Biochemist: Which surface of the target does the binder cover?

Structural biologist: A patch of strands and loops on a bacterial protein containing an ATP-dependent DNA ligase family domain, where tryptophans and leucines lie among polar and acidic side chains. Every structure and binding effect we discuss is a computational prediction, not a measurement.

Biochemist: The target sequence is: MSYLGFDVLELNYNRVGAFEERLKRKFVLLSSKTGRRIADEQAPAPATTRPFTWTALGREEITAMRAFLDARKGRAVPFWLPSFQWDLALAEDIAQNQSGATIRWVRYKQQMWGTTGARRHLALWSLGNGAMEYCRITGATDPANYLTETLTLDPVAQRDYSRAQTVLSFLKFCRLDEDRIEVTYPSPQVAEATIRVRELPLEAPL

The starting design, a 73-residue minibinder, is: SEIIREFFPDPTVAFIKEEEKLSDDLYIFTNPDFDFAFVIFKLNGEWKPLILNGDKKERERKLAELQEILRES

A model of the two together, with the target as the first chain:
């Protein structure tokens, strides 16, 4: 799948890979207890790489893995990487064709909206029905109720989204941070690659 | 269980409803409402995490393939 002319790494592989990063995130999680976003989400400069492990099972997945890695041409061809985290949480359902999304208050407008390189691209994902939908945030309104914020989405939502079942993940604009990715085969039907990426927020399509 | 959090720093782990030990080398963690499952498996002495994507039928097919790989190793 592509979004704004670049491939999206749509499978849930980055959920598997960031095992070593758990200790590094302790300080960031402490700062988020006050309703603040994680500080690294507010940094518009190129971020340090974050390794993850991609495990592919069977010929079809191995072929897709190799094809995706080959298409990056080492560090040359950017791609979108969903966080696969609840970066934002819906406060209300989204109806099909709705342009607004009401999220739980996280200071998005105050701390991110309007900054250069702000994260403005979302993957909308409903648990149990598979397909991701991609959009950009074109507006943000904070009614100062300390409960919710409203985002304007473009394109409008193409499906219904239940508040309880919907993951809102930022899309990160990335390149591989290495020209060669070693693919190893613990068995003939299992492949592994450790993927290091560099986030490029200032290069993201607008 | 807490072991899954060691392998998957994923917030959807909180919604796991079923954990199954399929063998000494294979655990699967599911929610019937998800279109994916979390798996940990041991191959060549090393525990590896895996996410099985797709509907239940596709995941069962992939899981059977993994079980065969582990049986032969």

Each step mutates the parent sequence, the best binder so far, and is compared with it. What does p.Phe7Leu + p.Leu43Phe + p.Arg61Tyr + p.Ile69Asn do?

Structural biologist: It is predicted to impair binding severely. In the parent, Leu43 in strand 3 rests on target Pro186 and Val190, and Ile69 in helix 3 on target Gln189, while binder Phe7 and Arg61 make little contact. The mutant cannot be placed reliably, so no single mutation can be blamed.

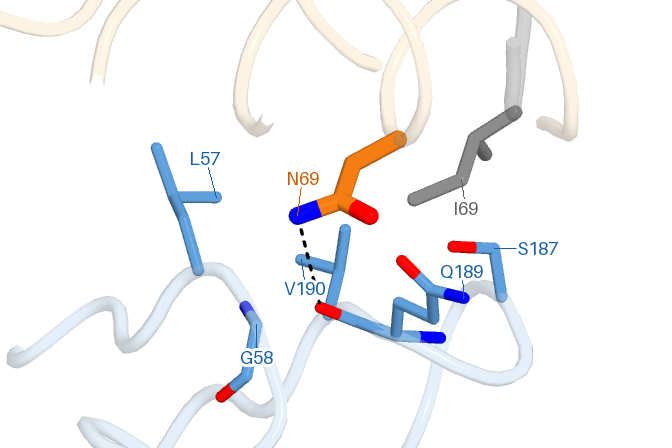
The p.Ile69Asn site, with the old side chain gray, the new one orange, and target residues including Gln189 and Val190 blue. Here and below, any dashes link polar atoms that lie close in one sampled model; the text counts only contacts that most of the models share.

Biochemist: And p.Phe36Val + p.Lys48His + p.Arg61Pro + p.Glu65His?

Structural biologist: The predicted effect is strongly negative, again with no trustworthy arrangement. The parent's Phe36 lies against target Trp125, and its Lys48 forms a salt bridge with target Glu192. Weakening those could matter, as could a proline within helix 3.

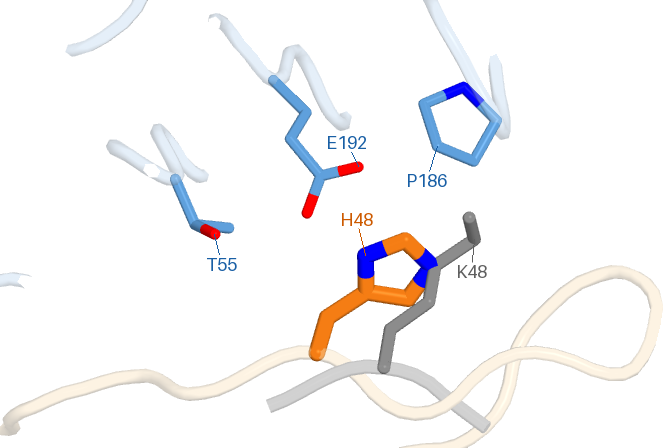
The p.Lys48His site with target Thr55, Pro186 and Glu192.

Biochemist: What about p.Ile69Val alone?

Structural biologist: It is predicted to be harmless, but no advance, so the parent stays. Valine still meets target Gln189. The binder shifts, bringing its Glu65 against target Leu57 but losing, among other contacts, the salt bridge from its Glu6 to target Arg22.

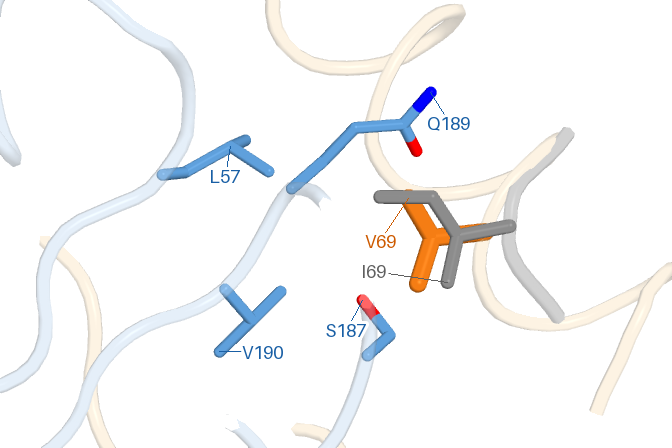
The p.Ile69Val site with target Leu57, Gln189 and Val190.

Biochemist: How does p.Arg5Glu + p.Pro11Phe fare?

Structural biologist: It is inferior by the score. Binder Pro11, in helix 2, nestles against target Gln85 and Trp86. Phenylalanine trades Gln85 for target Trp125, Leu127 and Val167, but the binder moves and its Asp35 loses a hydrogen bond to the target Gly130 backbone. Binder position 5 has no stable contact either way.

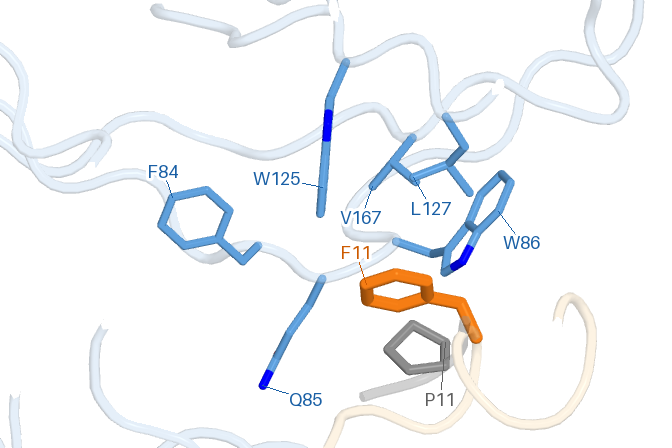
The p.Pro11Phe site with target Gln85, Trp86, Trp125, Leu127 and Val167.

Biochemist: And p.Pro9Glu + p.Pro11Trp + p.Thr12Ile + p.Leu43Val?

Structural biologist: That set is predicted to be harmful. Binder positions 11 and 12 leave target Gln85, Trp86 and Leu127 for the area around target Glu20 and Leu23. Binder position 9 loses its backbone hydrogen bond to target Gln85, and the shorter Val43 retains target Pro186 but not Val190.

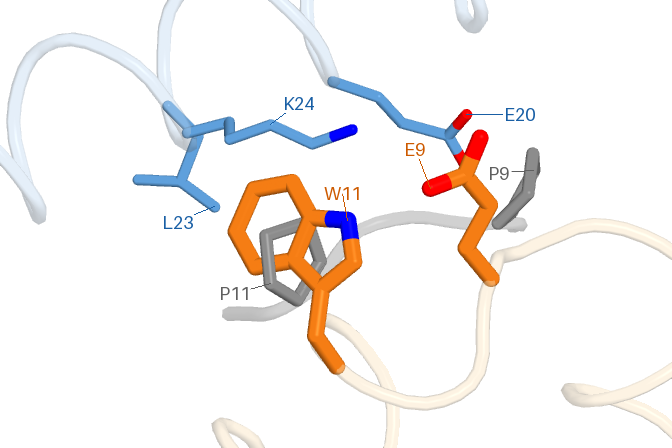
The p.Pro9Glu + p.Pro11Trp sites with target Glu20, Leu23 and Lys24, the old binder overlaid on the new pose.

Biochemist: What does p.Pro11Lys do by itself?

Structural biologist: It is predicted to impair binding. Lysine keeps target Trp86 but not Gln85, and the repositioned binder loses hydrogen bonds to target Gln85 and Gly130. A flexible, charged chain may seat helix 2 less well than proline's compact ring.

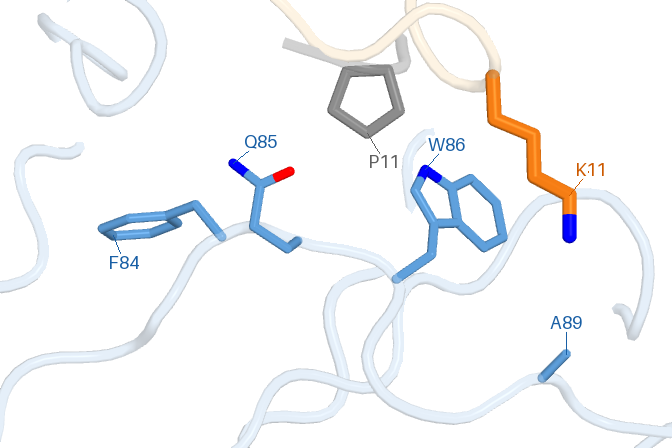
The p.Pro11Lys site with target Phe84, Gln85 and Trp86.

Biochemist: What about p.Glu6Arg + p.Pro9Leu + p.Asp10Gln + p.Lys48Arg?

Structural biologist: Together they are predicted to improve binding, and all four enter the parent sequence. Binder Arg48, in strand 4, preserves the salt bridge to target Glu192. In the loop, binder Leu9 exchanges the hydrogen bond to target Gln85 for packing against target Gly17, and binder Gln10 grazes target Arg15. Binder position 6 gives up its bridge to target Arg22. These contacts don't clearly explain the gain.

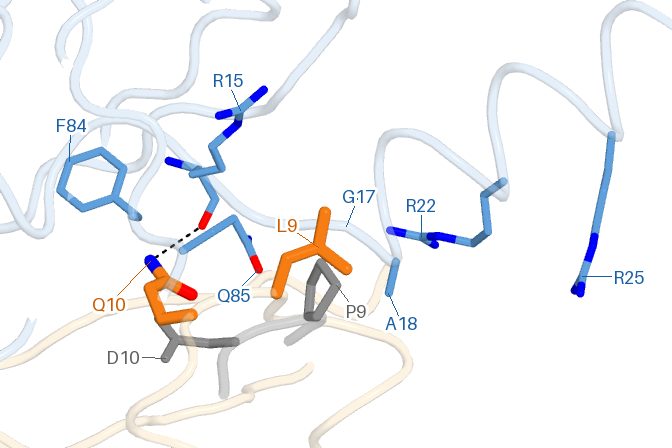
The p.Pro9Leu + p.Asp10Gln sites with target Arg15, Gly17 and Gln85.

Biochemist: And p.Pro11Leu?

Structural biologist: The predicted effect is negative. Leucine leaves target Gln85 and Trp86 and only skims Arg15, while the binder shifts and its Thr12 loses target Trp125 and Leu127. Hydrophobicity alone apparently cannot replace proline's shape.

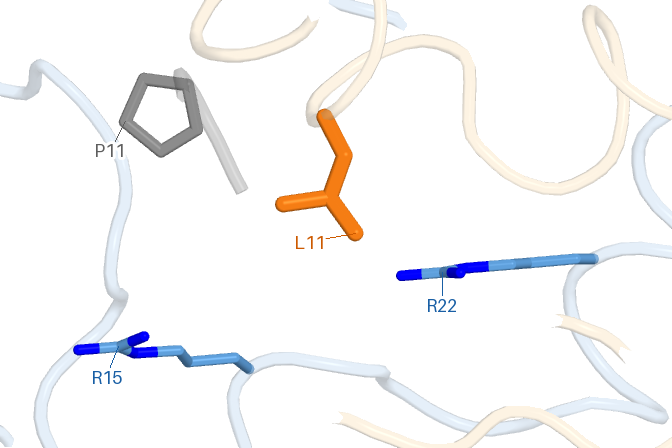
The p.Pro11Leu site with target Arg15 and Arg22, the old binder overlaid on the new pose.

Biochemist: What does p.Ile69Val do in this parent?

Structural biologist: Here it is predicted to be helpful, and it is carried forward. Position 69 still touches target Gln189, while binder Lys62 gains packing and a backbone hydrogen bond at target Leu57. The smaller side chain may let helix 3 settle, though its earlier neutrality suggests that this depends on the surrounding sequence.

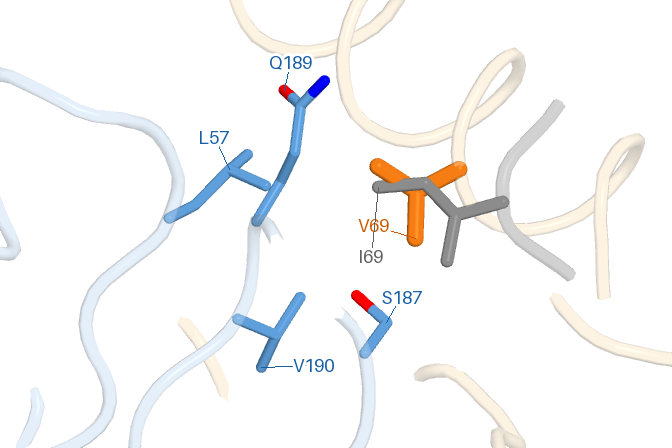
The p.Ile69Val site with target Leu57, Ser187 and Gln189.

Biochemist: How about p.Phe7Asn + p.Phe8Glu + p.Leu50Ser + p.Lys62Arg?

Structural biologist: That is far inferior by the score. Binder Leu50, in strand 4, presses against target Thr55 and Leu57, whereas serine hardly reaches the surface, and the binder moves. Its Arg62 keeps the hydrogen bond and a salt bridge to target Glu61, but not the packing on Leu57. Both phenylalanines had only marginal contact. Lost hydrophobic cover is a plausible cause, though not an isolated one.

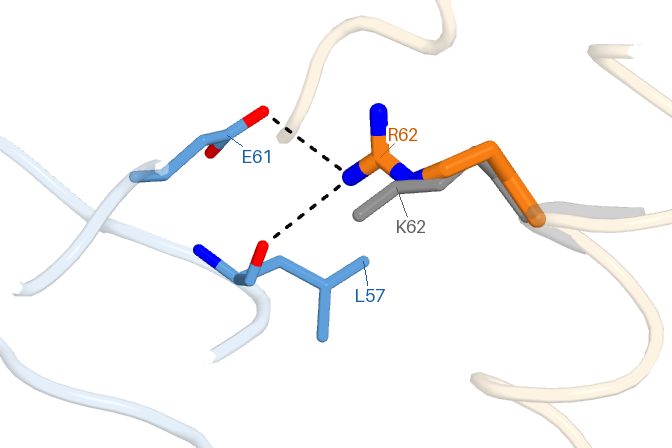
The p.Lys62Arg site with target Leu57 and Glu61, the old binder overlaid on the new pose.

Biochemist: And p.Pro11Glu?

Structural biologist: It is predicted to be very harmful. Glutamate retains target Trp86 but loses Gln85, binder Thr12 comes off that tryptophan, and binder Asp35 loses its bond to target Gly130. A carboxylate is costly to remove from water and probably suits this aromatic patch poorly.

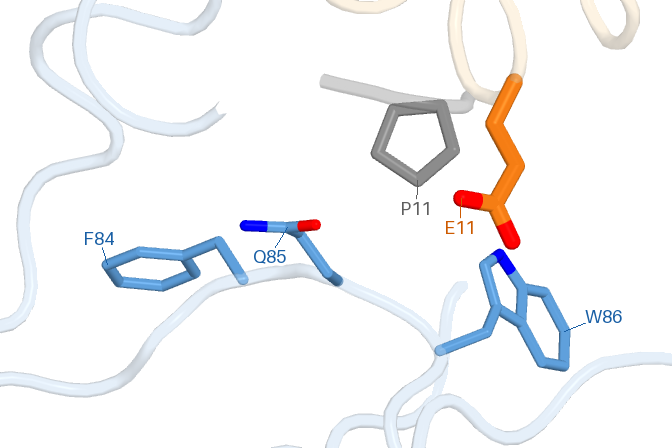
The p.Pro11Glu site with target Phe84, Gln85 and Trp86.

Biochemist: What happens with p.Asp33Ile?

Structural biologist: The predicted effect is about neutral, and the parent stays. This loop position only brushes the target near Gly128 with either side chain. Changes elsewhere seem to cancel, with binder Phe34, for example, trading target Leu127 for Gly128.

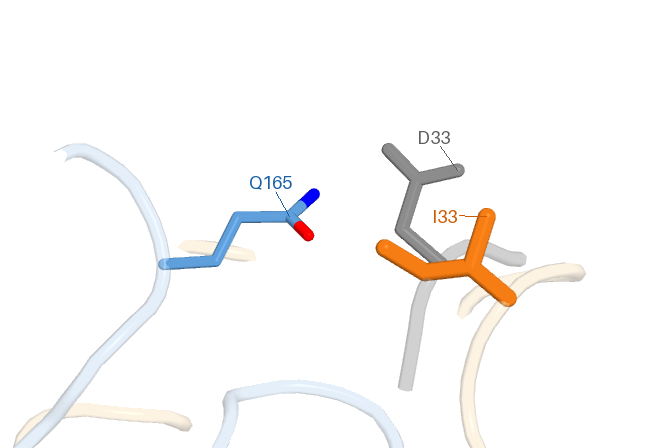
The p.Asp33Ile site with target Gln165.

Biochemist: And p.Asn53Leu + p.Lys62Trp?

Structural biologist: The pair is predicted to impair binding greatly, leaving no dependable model of the complex. The parent's Asn53, in strand 4, touches target Tyr13, and its Lys62 engages target Leu57 and Glu61. Tryptophan cannot supply that salt bridge, but either mutation could be responsible.

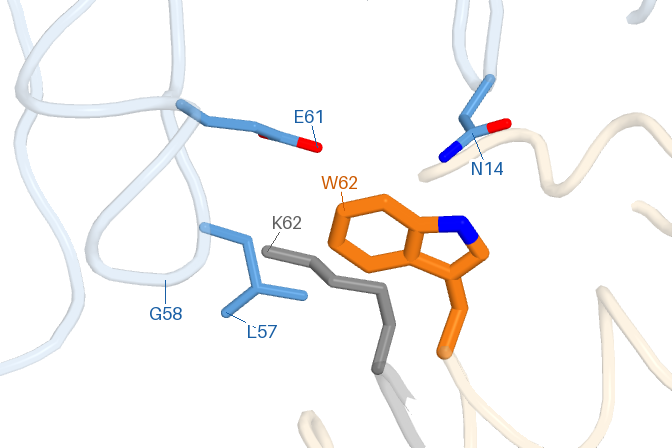
The p.Lys62Trp site with target Leu57, Gly58 and Glu61.

Biochemist: What about p.Glu65Trp, in helix 3?

Structural biologist: By the score, it is far inferior. Glutamate lies along target Leu57, whereas tryptophan sits on target Gly58. Farther away, binder Thr12 loses target Trp86, and binder Asp35 loses its backbone pairing with target Leu127. The bulky ring may disturb how the whole binder sits.

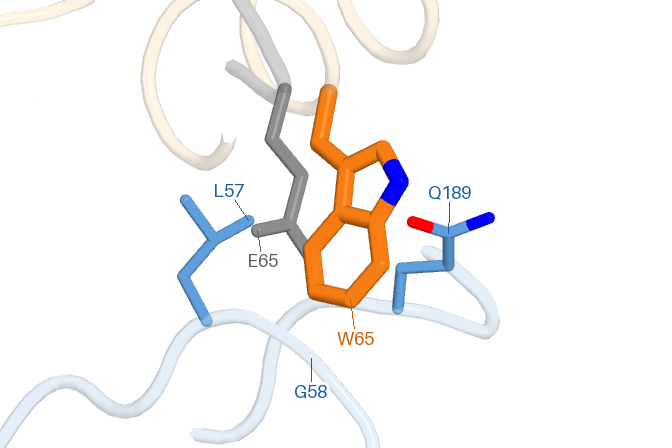
The p.Glu65Trp site with target Leu57, Gly58 and Gln189.

Biochemist: And p.Phe15Leu + p.Asp55Ser?

Structural biologist: This is predicted to be harmless, without a gain, and is not kept. Binder Phe15, in helix 2, leans on target Trp86, which leucine scarcely reaches, so that contact seems dispensable here. Binder position 55 makes no lasting contact in either form.

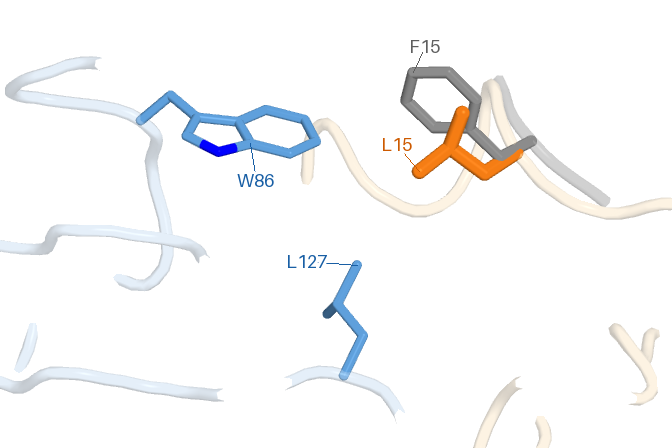
The p.Phe15Leu site with target Trp86 and Leu127.

Biochemist: How does p.Asn44Ala + p.Glu46Arg fare?

Structural biologist: It is superior by the score, and both mutations join the parent sequence. Binder Glu46, in strand 4, had no steady partner, but arginine forms a salt bridge with target Glu192. In the adjoining loop, binder Ala44 packs against target Pro186 in place of asparagine's hydrogen bond to its backbone. Charge complementarity is a likely contributor, although neither mutation appears alone.

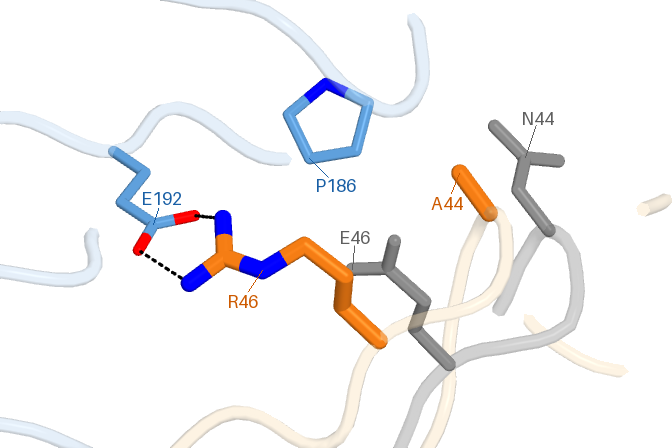
The p.Asn44Ala + p.Glu46Arg sites with target Pro186 and Glu192.

Biochemist: What does p.Leu50Val do?

Structural biologist: It is predicted to be harmful. Valine makes only glancing contact with target Thr55 and Leu57, and binder Glu65 also comes off Leu57. The site seems to need leucine's reach, consistent with the earlier serine variant.

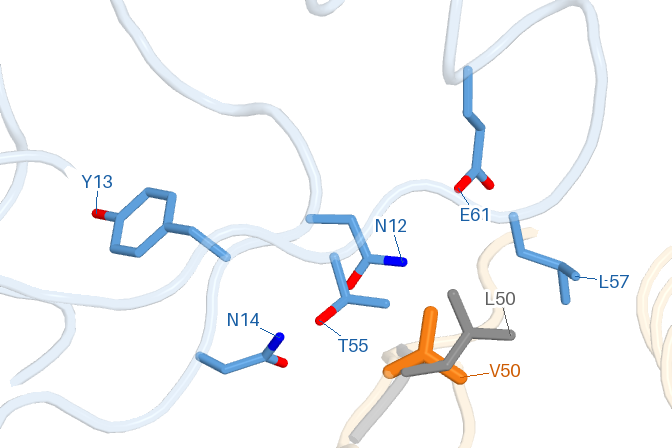
The p.Leu50Val site with target Thr55 and Leu57.

Biochemist: And p.Pro11Lys + p.Phe15Leu?

Structural biologist: The predicted effect is negative. Binder position 11 loses target Gln85, position 15 loses target Trp86, and binder Thr12 parts from target Trp125 and Leu127. Lysine is the likelier cause, given its result alone in an earlier parent.

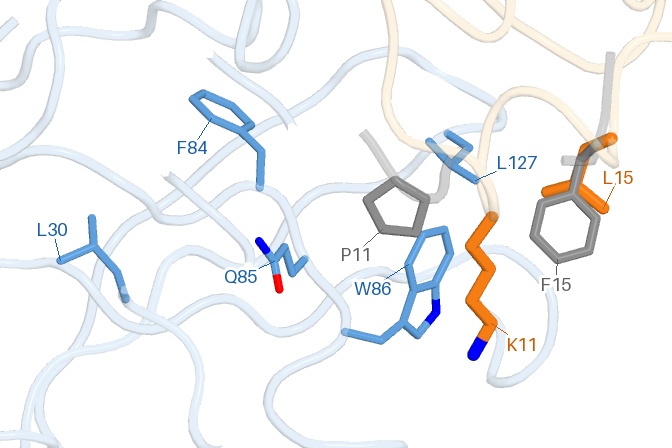
The p.Pro11Lys + p.Phe15Leu sites with target Gln85, Trp86 and Leu127.

Biochemist: Which design is best overall?

Structural biologist: The one carrying p.Glu6Arg + p.Pro9Leu + p.Asp10Gln + p.Asn44Ala + p.Glu46Arg + p.Lys48Arg + p.Ile69Val. It is far superior to the start by the score, and its interface is predicted with confidence.

Its sequence is: SEIIRRFFLQPTVAFIKEEEKLSDDLYIFTNPDFDFAFVIFKLAGRWRPLILNGDKKERERKLAELQEVLRES

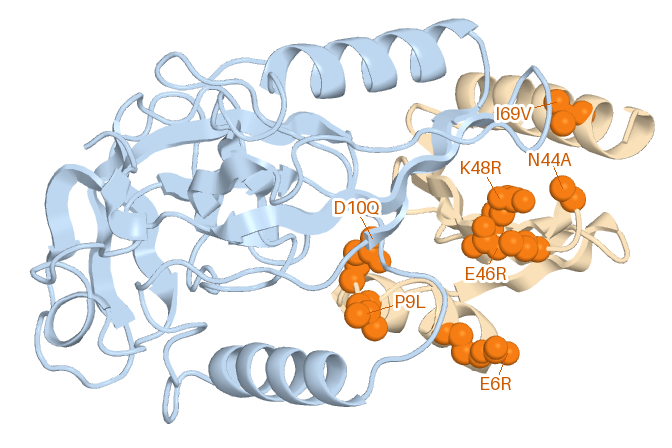
The whole final complex, with the target pale blue, the binder pale orange, and side chains that differ from the start as orange spheres.

Biochemist: So what does this target want from a binder?

Structural biologist: The predictions favor a compact proline at binder position 11 against target Gln85 and Trp86. Nearby, the best model has binder Thr12 and the aromatic Phe34 and Phe36 covering the patch around target Trp125 and Leu127, with binder Asp35 hydrogen bonding to the adjacent target backbone.

Around target Leu57, they favor leucine's full length at binder position 50, with binder Lys62 reaching target Glu61 and a small valine at position 69 on target Gln189. Around target Pro186 and Glu192, they favor nonpolar Leu43 and Ala44 and positively charged Arg46 and Arg48 on the binder, though that evidence comes from combined mutations.

They argue against replacing binder Pro11, shortening Leu50 or putting tryptophan's bulk at position 65.